# Fitting an antibody to an arginine-rich face of a single-strand DNA-binding protein

One arginine stood out at the binding site, lying between two light-chain tyrosines and hydrogen-bonding to the antibody backbone. It belonged to the target, a single-strand DNA-binding protein from Dermacoccaceae. All structures and effects on binding described here were computed rather than measured.

Target: MTTTPPPDTLVHCNEVHLIGVVRAEPEVRTLPSGDEIVALRVAVERAAADRRSARSPRSDLFDVTCFSAATRRTGRSLADGDLVELRGAMRRNVRRGPGGVTSRMDLEARTLSRRSPRRSAG

Starting antibody Fv: VH: EVQLVQSGAEVKKPGESLKISCKASGYSFAFYSIGWVRQMPGKGLEWMGIIDLYESVIRYSPSFQGQVTISADKSISTAYLQWSSLKASDTAMYYCARDFMFLGAFKYWGQGTLVTVSS VL: DIQMTQSPSSLSASVGDRVTITCQASQDISNYLNWYQQKPGKAPKLLIYDAKGRLTGVPSRFSGSGSGTDFTLTISSLQPEDIATYYCQQGYDWYVFTFGQGTKVEIK

Predicted complex (target, then binder):
């Protein structure tokens, strides 16, 4: 006689939380619809305990895309060196060219907040 | 401001080596890509290849694979295009250009380096 | 690589004329199509990115349209300073970009 516990039911989850530094100036892109989005790059330092060797990267760099009005507004206000906090989802972008299929990962920001003080206006 | 300043014009003979440079300033060099474009006299623009300094990726157009070497020195914010043995058909203007933030569009261009290869 | 075919190879038009240049890709490239202007002896200059995005400082008479495989650059009212060669370029195939053959635009 065997009893099996009921299987766990898991809702799919795709959640990312990062706190890091903007690298490169944010850039505007245009979707096929003509709507604009904001692209930025965020560097996140690795804790010393997470570095496998002296040759391990000191930080990881993530491409971030802002689709909503709120995240686009915040994204356009950012500059290289700003500290930000974001929550979002990982997205895989796939393209097929003559040399085969390639893919790149980026993060879709659901929320994006500046955590550094505003810079002086020039 | 973003600037790409290329090395000066070169006059060479077939079989000689050459390394031309593209020095970047005004932005965080290690987070962008530098592409190289050839323009033969009186002809159009040809994509040669690119170095992505963040992803540590170098890719060549199929026509240029094995014909040139693309490299960079992050410590001096400089990208390079190099031939081990020049041919007369390498006579052209060579431009470097910075990728418009990983988007495959090139907003910033160097002034060009004219390479002349003749006997 | 992805082939880009521009048409026409050259054209001559009067000041004030509407000019249309087309570009066709050998496969669907979504909206990853850029337009450049190159004047004699100068480096190319990016005008339009992502098919329709006009760079800051580019006159509003320049506009881009299209998606998929067929794209158009329009100059709504040709000016003397628009004499140049225009190139389309696909930015879809990551790192392996290609240019169209170019369209030379002349006055008269």
């Amino acid at each position: 006689m065997t009893t099996t516990p009921p299987p766990d039911t898991l809702v799919h989850c795709n959640e990312v939380h990062l706190i890091g530094v903007v690298r490169a100036e944010p850039e505007v892109r245009t979707l096929p619809s003509g709507d604009e989005i904001v692209a930025l790059r965020v560097a996140v330092e690795r804790a010393a305990a997470d570095r496998r060797s002296a040759r391990s990267p000191r930080s990881d760099l993530f491409d971030v895309t802002c689709f909503s009005a709120a995240t686009r507004r915040t994204g356009r206000s950012l500059a290289d060196g700003d500290l930000v906090e974001l929550r979002g989802a990982m997205r895989r972008n796939v393209r097929r060219g003559p040399g085969g299929v390639t893919s790149r990962m980026d993060l879709e920001a659901r929320t994006l907040s500046r955590r550094s003080p505003r810079r002086s206006a020039g | 401001e973003v600037q790409l300043v290329q090395s000066g014009a070169e006059v060479k003979k077939p079989g000689e080596s050459l390394k031309i440079s593209c020095k970047a300033s005004g932005y965080s060099f290690a987070f962008y890509s530098i592409g190289w474009v050839r323009q033969m006299p009186g002809k159009g623009l040809e994509w040669m290849g690119i170095i992505d300094l963040y992803e540590s990726v170098i890719r060549y157009s199929p026509s240029f694979q094995g014909q040139v070497t693309i490299s960079a020195d992050k410590s001096i914010s400089t990208a390079y295009l190099q031939w081990s043995s020049l041919k007369a058909s390498d006579t052209a203007m060579y431009y470097c250009a910075r990728d418009f933030m990983f988007l495959g569009a090139f907003k910033y261009w160097g002034q060009g380096t004219l390479v002349t290869v003749s006997s | 690589d992805i082939q880009m075919t521009q048409s026409p190879s050259s054209l001559s038009a009067s000041v004030g004329d509407r000019v249309t240049i087309t570009c066709q890709a050998s496969q669907d490239i979504s909206n990853y199509l850029n337009w450049y202007q190159q004047k004699p002896g100068k480096a190319p200059k990016l005008l339009i990115y992502d098919a329709k995005g006009r760079l800051t400082g580019v006159p509003s008479r320049f506009s881009g349209s299209g998606s998929g495989t067929d794209f158009t650059l329009t100059i709504s009212s040709l000016q003397p300073e628009d004499i140049a060669t225009y190139y389309c370029q696909q930015g879809y195939d990551w790192y392996v970009f290609t240019f169209g053959q170019g369209t030379k635009v002349e006055i008269k």

That arginine, R95, shared the site with R23, R29, R41 and R104, acidic E27 and nonpolar L61. Residues without a chain label belong to the target, and numbering is sequential along each chain.

## Heavy-chain L53P, Y54F and M101I

These mutations brought a predicted gain over the start and formed the working design. Heavy-chain I101 packed against R41, whereas methionine had met E27 and L40, and neighbouring heavy-chain F100 gained A24, A39 and R41. Heavy-chain F54 kept its L61 packing without the hydroxyl's hydrogen bond, while heavy-chain position 53 made no lasting contact. Repacking of CDR-H3 may explain the gain.

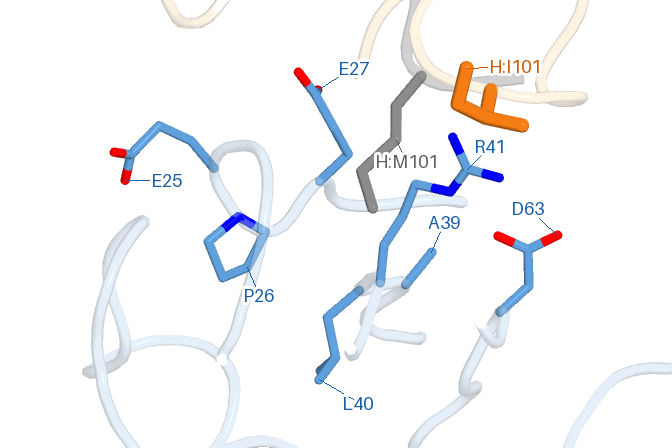
Heavy-chain M101I near E27, L40 and R41, with the old side chain gray, the new one orange and target residues blue. Only one of the repeated predictions is pictured each time, with dashes for its possible hydrogen bonds; the discussion ignores those that don't recur across predictions.

## Heavy-chain L103W; light-chain D50N and Y92I

A large predicted loss followed, and the antibody could not be placed reliably. Heavy-chain L103 and light-chain D50 had both held R29, while light-chain Y92 lay against R95. Added bulk, a lost salt bridge or the missing ring could each have mattered.

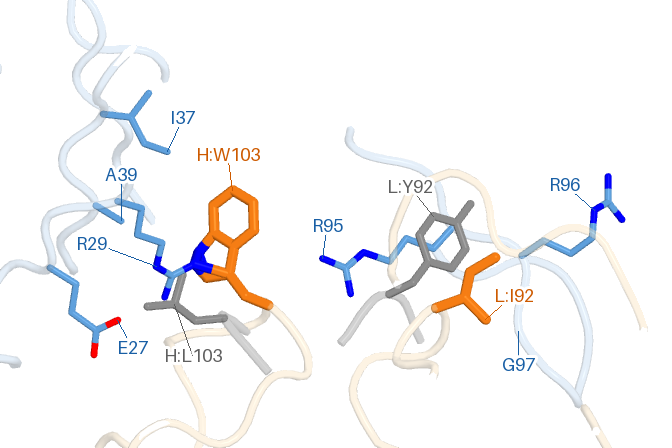
Light-chain Y92I and heavy-chain L103W with target R29, R95 and R96.

## Heavy-chain F31W and F102D; light-chain Y49R and G91A

The predicted effect was negative. Heavy-chain W31 added contact with A24, but heavy-chain D102 gave up packing against R104. Light-chain R49 paired with E27 yet put positive charge beside R29, where a ring had rested, possibly cancelling the benefit. Light-chain position 91 still only grazed R95.

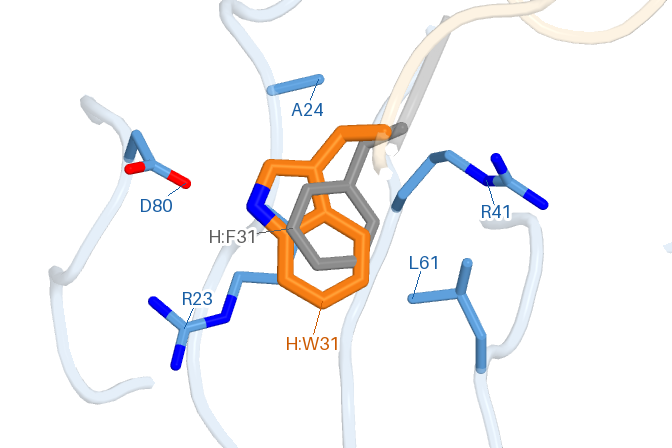
Heavy-chain F31W beside target R23, A24 and L61.

## Heavy-chain F31Y, F100Q and F102M; light-chain W94Y

This design gave a predicted gain, and its mutations were all kept. Heavy-chain Y31 preserved the ring's packing and added a hydrogen bond to R23. Heavy-chain Q100 traded broad packing for a hydrogen bond to E27, which the backbone of heavy-chain I101 now also bonded. Heavy-chain M102 and light-chain Y94 stayed against R104. The new polar pairings may have outweighed losing tryptophan's wider reach and the salt bridge from light-chain D50 to R29.

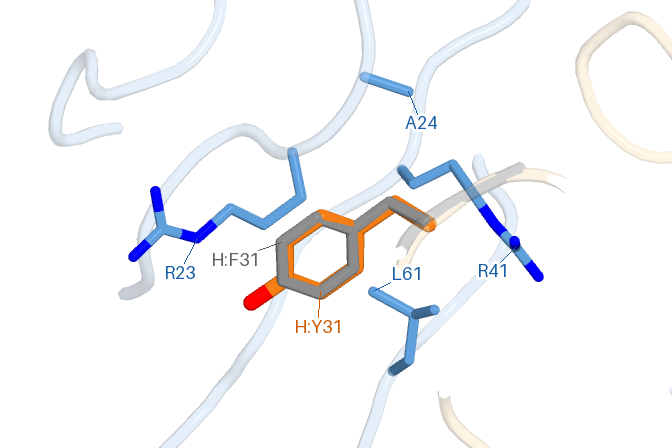
Heavy-chain F31Y among target R23, R41 and L61.

## Heavy-chain Y32D, F54A and Q100D

The predicted loss was large, leaving no dependable model of the complex. The replaced side chains had covered A24, L61 and E27. Aspartates near E25 and E27 would probably be repelled, and alanine offered L61 little surface.

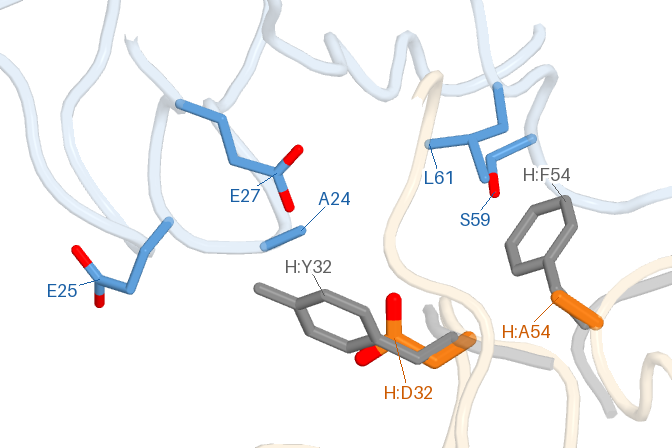
Heavy-chain Y32D and F54A laid onto the earlier pose, with target E25, E27 and L61.

## Heavy-chain Y31D; light-chain G53N and Y95Q

The predicted effect was strongly negative, and the binding geometry uncertain. Both light-chain positions had been marginal contacts, so suspicion fell on heavy-chain D31. Its charge might suit R23, but it could hardly replace a ring spanning R23 and L61.

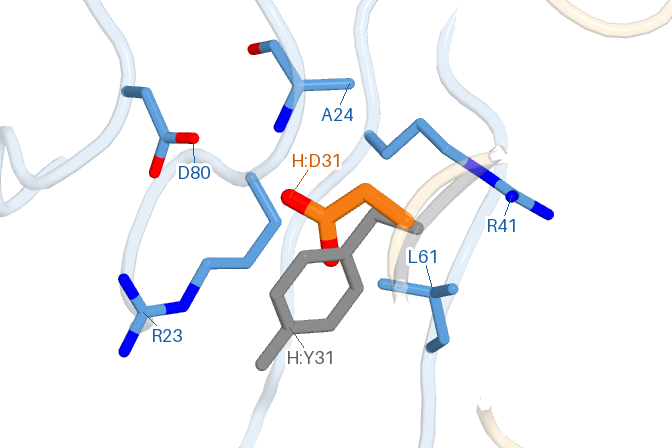
Heavy-chain Y31D superimposed on the earlier pose, near target R23 and L61.

## Heavy-chain Y31F and I101L; light-chain Y49V

Together these produced a large predicted loss. Heavy-chain F31 lacked the hydrogen bond to R23, and light-chain V49 scarcely reached R29, which tyrosine had covered. Heavy-chain L101 lost A24, L40 and the backbone bonds to E27 and R29, suggesting that isoleucine's branching helped seat the loop.

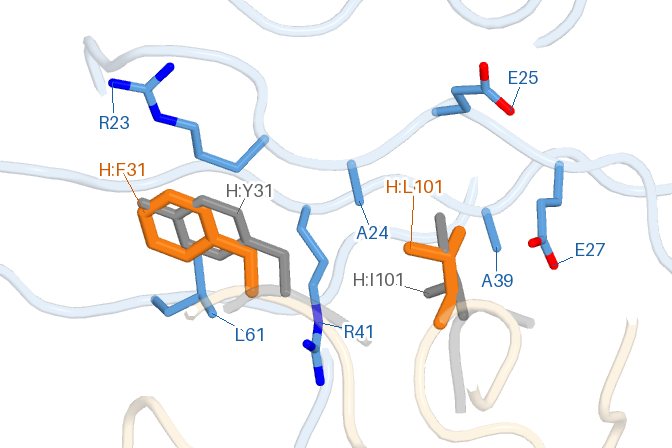
Heavy-chain I101L and Y31F with target R23, E27 and R41.

## Heavy-chain S28E and Y32F; light-chain Y94S

This design suffered a large predicted loss and had no trustworthy placement. Glutamate put like charge where heavy-chain S28 had bonded to D80. The hydroxyl of heavy-chain Y32, a residue bonded to the E25 backbone, disappeared, as did the light-chain ring against R104. Any of these might have contributed.

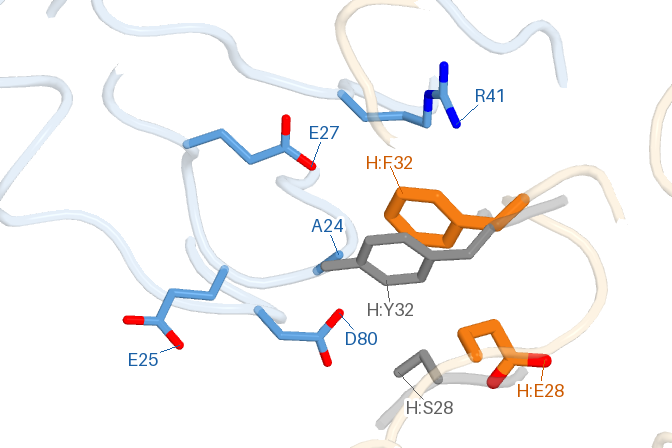
Heavy-chain Y32F and S28E near target E25 and D80.

## Heavy-chain S28D, Y31F and Y32V; light-chain Y92M

Again the predicted effect was strongly negative, with the complex unresolved. The original heavy-chain residues had hydrogen-bonded to D80, R23 and E25, and light-chain Y92 had lain along R95 and R96. Disturbing so much of CDR-H1 was plausibly costly.

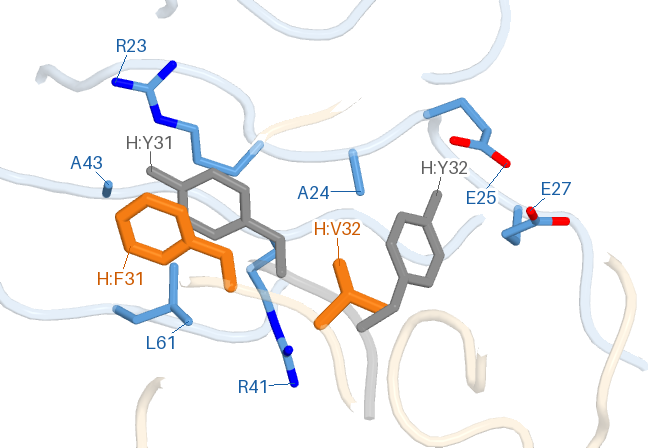
Heavy-chain Y31F and Y32V facing target R23, A24 and E25.

## Light-chain N31Y and Y92F

The predicted effect was positive, and both mutations entered the working design. Light-chain Y31 rested on P32, as asparagine had. Light-chain F92 kept its packing and backbone bond with R95 but released R96. Aromatic rings often pack well against proline, although the contacts alone did not explain the gain.

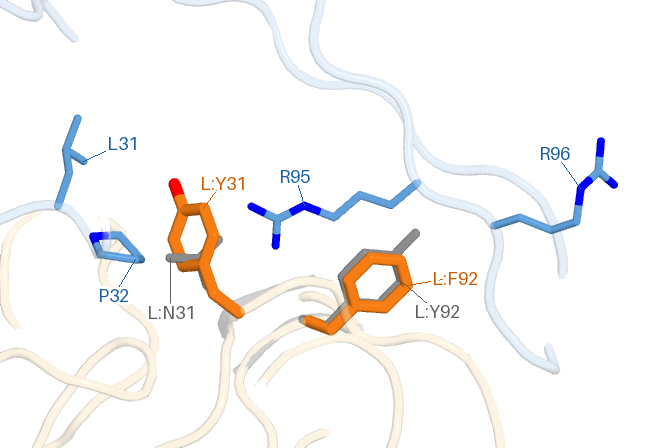
Light-chain Y92F and N31Y with target P32, R95 and R96.

## Heavy-chain Q100K and L103D

The pair yielded a predicted loss. Heavy-chain D103 kept contact with R29 and added a salt bridge, but heavy-chain K100 lost glutamine's hydrogen bond to E27 and brought positive charge near R29. With opposite target charges so close together, a neutral partner may have fitted better.

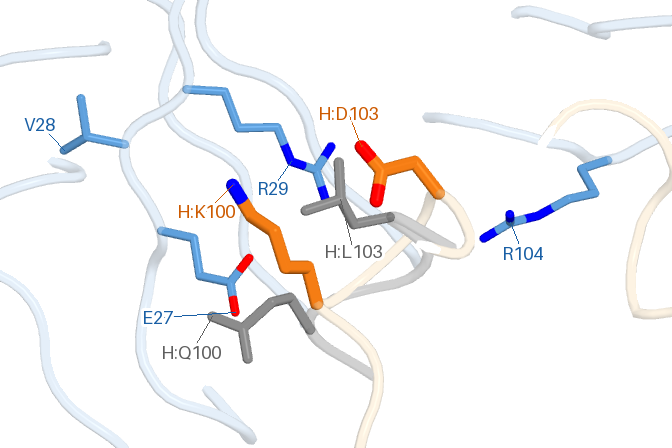
Heavy-chain Q100K and L103D beside target E27 and R29.

## Heavy-chain D52Y, F54Y and I101P; light-chain F92Y

Here the predicted effect was negative. Heavy-chain Y54 and light-chain Y92 gained hydrogen bonds to the S59 and R96 backbones, while heavy-chain Y52 merely brushed R104. Heavy-chain P101 lost most of isoleucine's packing and its backbone bond to E27. Proline has no amide hydrogen to donate, a likely handicap here.

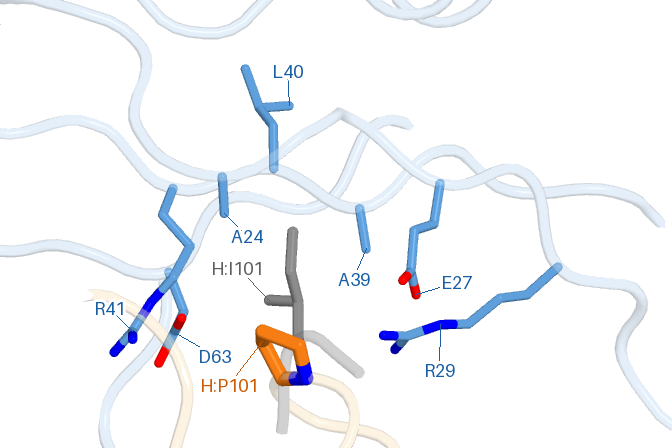
Heavy-chain I101P among target E27, R29 and R41.

## Heavy-chain S28G; light-chain Y32V, D50Y and Y94K

A predicted loss resulted. Light-chain Y50 newly engaged R29 and L31, but heavy-chain G28 let go of D80, and light-chain V32 and K94 made no stable contact. Removing tyrosines that had both packed against and hydrogen-bonded to R95 probably contributed.

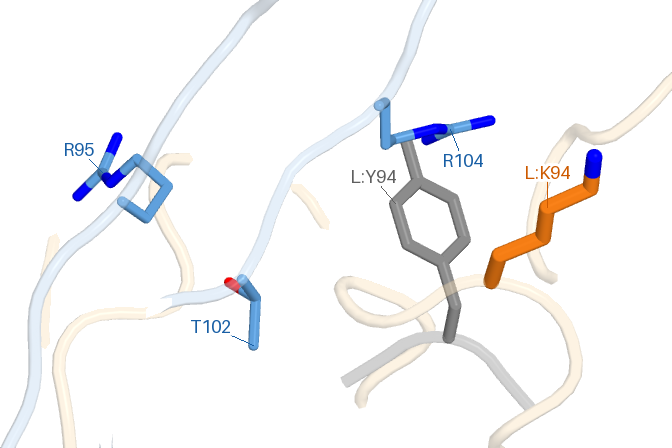
Light-chain Y94K with target R95, T102 and R104.

## Heavy-chain Y31K and Y32R; light-chain Y31F and Y94D

The predicted loss was large, and no reliable arrangement emerged. Positive side chains replaced the heavy-chain rings against R23 and A24, perhaps inviting repulsion from R23 and R41. Light-chain Y94D also removed the ring against R95 and R104.

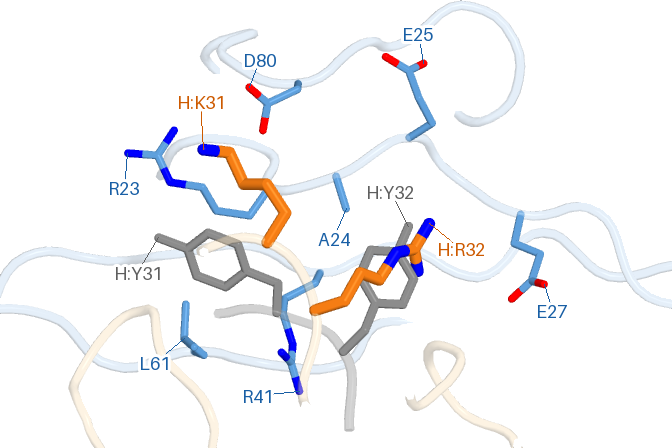
Heavy-chain Y31K and Y32R near target R23, E25 and R41.

## Heavy-chain F54I and L103K; light-chain Y94F

These had a strongly negative predicted effect. Heavy-chain I54 nearly lost L61, and heavy-chain K103 left R29 for a probably repulsive position near R41 and R104. Light-chain F94 packed more widely than tyrosine but forfeited its hydrogen bonds to R95 and R104.

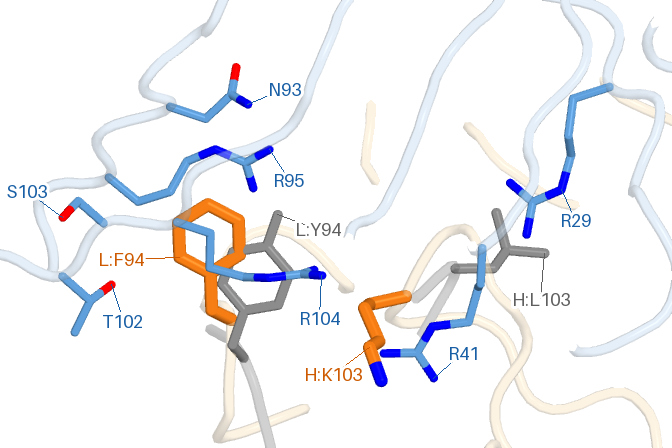
Light-chain Y94F and heavy-chain L103K with target R41, R95 and R104.

## Heavy-chain F54I; light-chain Y32D and Y94R

The outcome was a large predicted loss. Light-chain D32 replaced tyrosine's hold on R95 with a salt bridge, while light-chain R94 lost tyrosine's hydrogen bonds and met like charge at R104. As in the preceding design, heavy-chain I54 hardly met L61 and heavy-chain Y31 lost its R23 bond, hinting that the missing heavy-chain ring supported this patch.

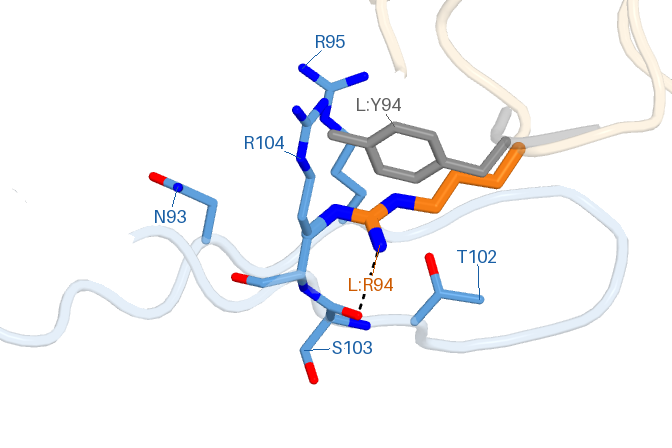
Light-chain Y94R beside target R95 and R104.

## Light-chain Y32E and D50F

The predicted effect was about neutral, so the working design stood. Light-chain E32 exchanged ring packing and a hydrogen bond for a salt bridge with R95. Light-chain F50 covered R29 and L31, whereas aspartate had only skimmed P32. The changes may have offset each other.

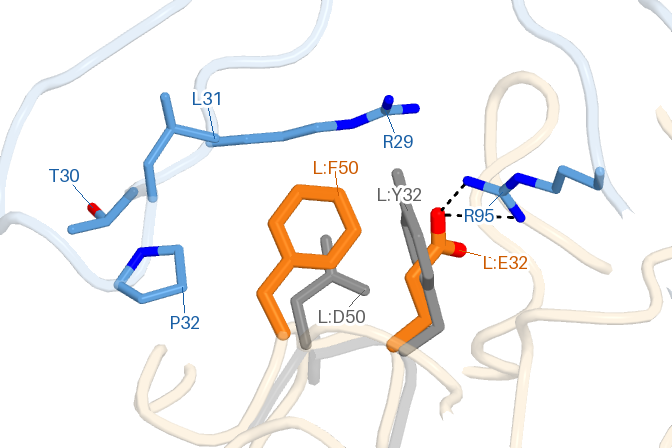
Light-chain D50F and Y32E with target R29, L31 and R95.

## The final design and the target's preferences

The best design combined heavy-chain F31Y, L53P, Y54F, F100Q, M101I and F102M with light-chain N31Y, Y92F and W94Y. It showed a large predicted gain over the start and a confidently modelled interface.

Final sequence: VH: EVQLVQSGAEVKKPGESLKISCKASGYSFAYYSIGWVRQMPGKGLEWMGIIDPFESVIRYSPSFQGQVTISADKSISTAYLQWSSLKASDTAMYYCARDQIMLGAFKYWGQGTLVTVSS VL: DIQMTQSPSSLSASVGDRVTITCQASQDISYYLNWYQQKPGKAPKLLIYDAKGRLTGVPSRFSGSGSGTDFTLTISSLQPEDIATYYCQQGFDYYVFTFGQGTKVEIK

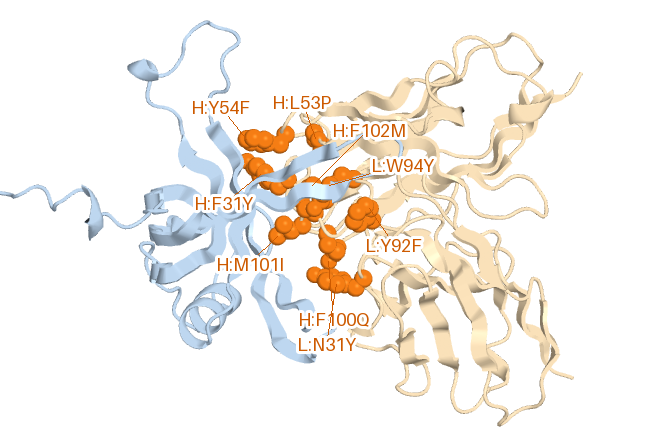
The final complex, with the target pale blue, the binder pale orange and side chains that differ from the start as orange spheres.

Because mutations came in groups, individual preferences remained inferences. In the heavy chain, the predictions favored tyrosines at 31 and 32 for target R23 and the E25 backbone, and phenylalanine at 54 against L61. Along target E27 and R29, they favored neutral, polar heavy-chain Q100 with nonpolar heavy-chain I101 and L103. In the light chain, they favored rings at 32, 92 and 94 around target R95, the last with a hydroxyl also reaching R104, and tyrosines at 49 and 31 against R29 and P32.

The predictions disfavored replacing heavy-chain Y32 or I101, placing positive charge beside target arginines, and adding acids near E27 or D80. No design that introduced an acid opposite an arginine gained either. On this charged surface, they mostly favored neutral side chains that lay against the arginines and offered them hydrogen bonds.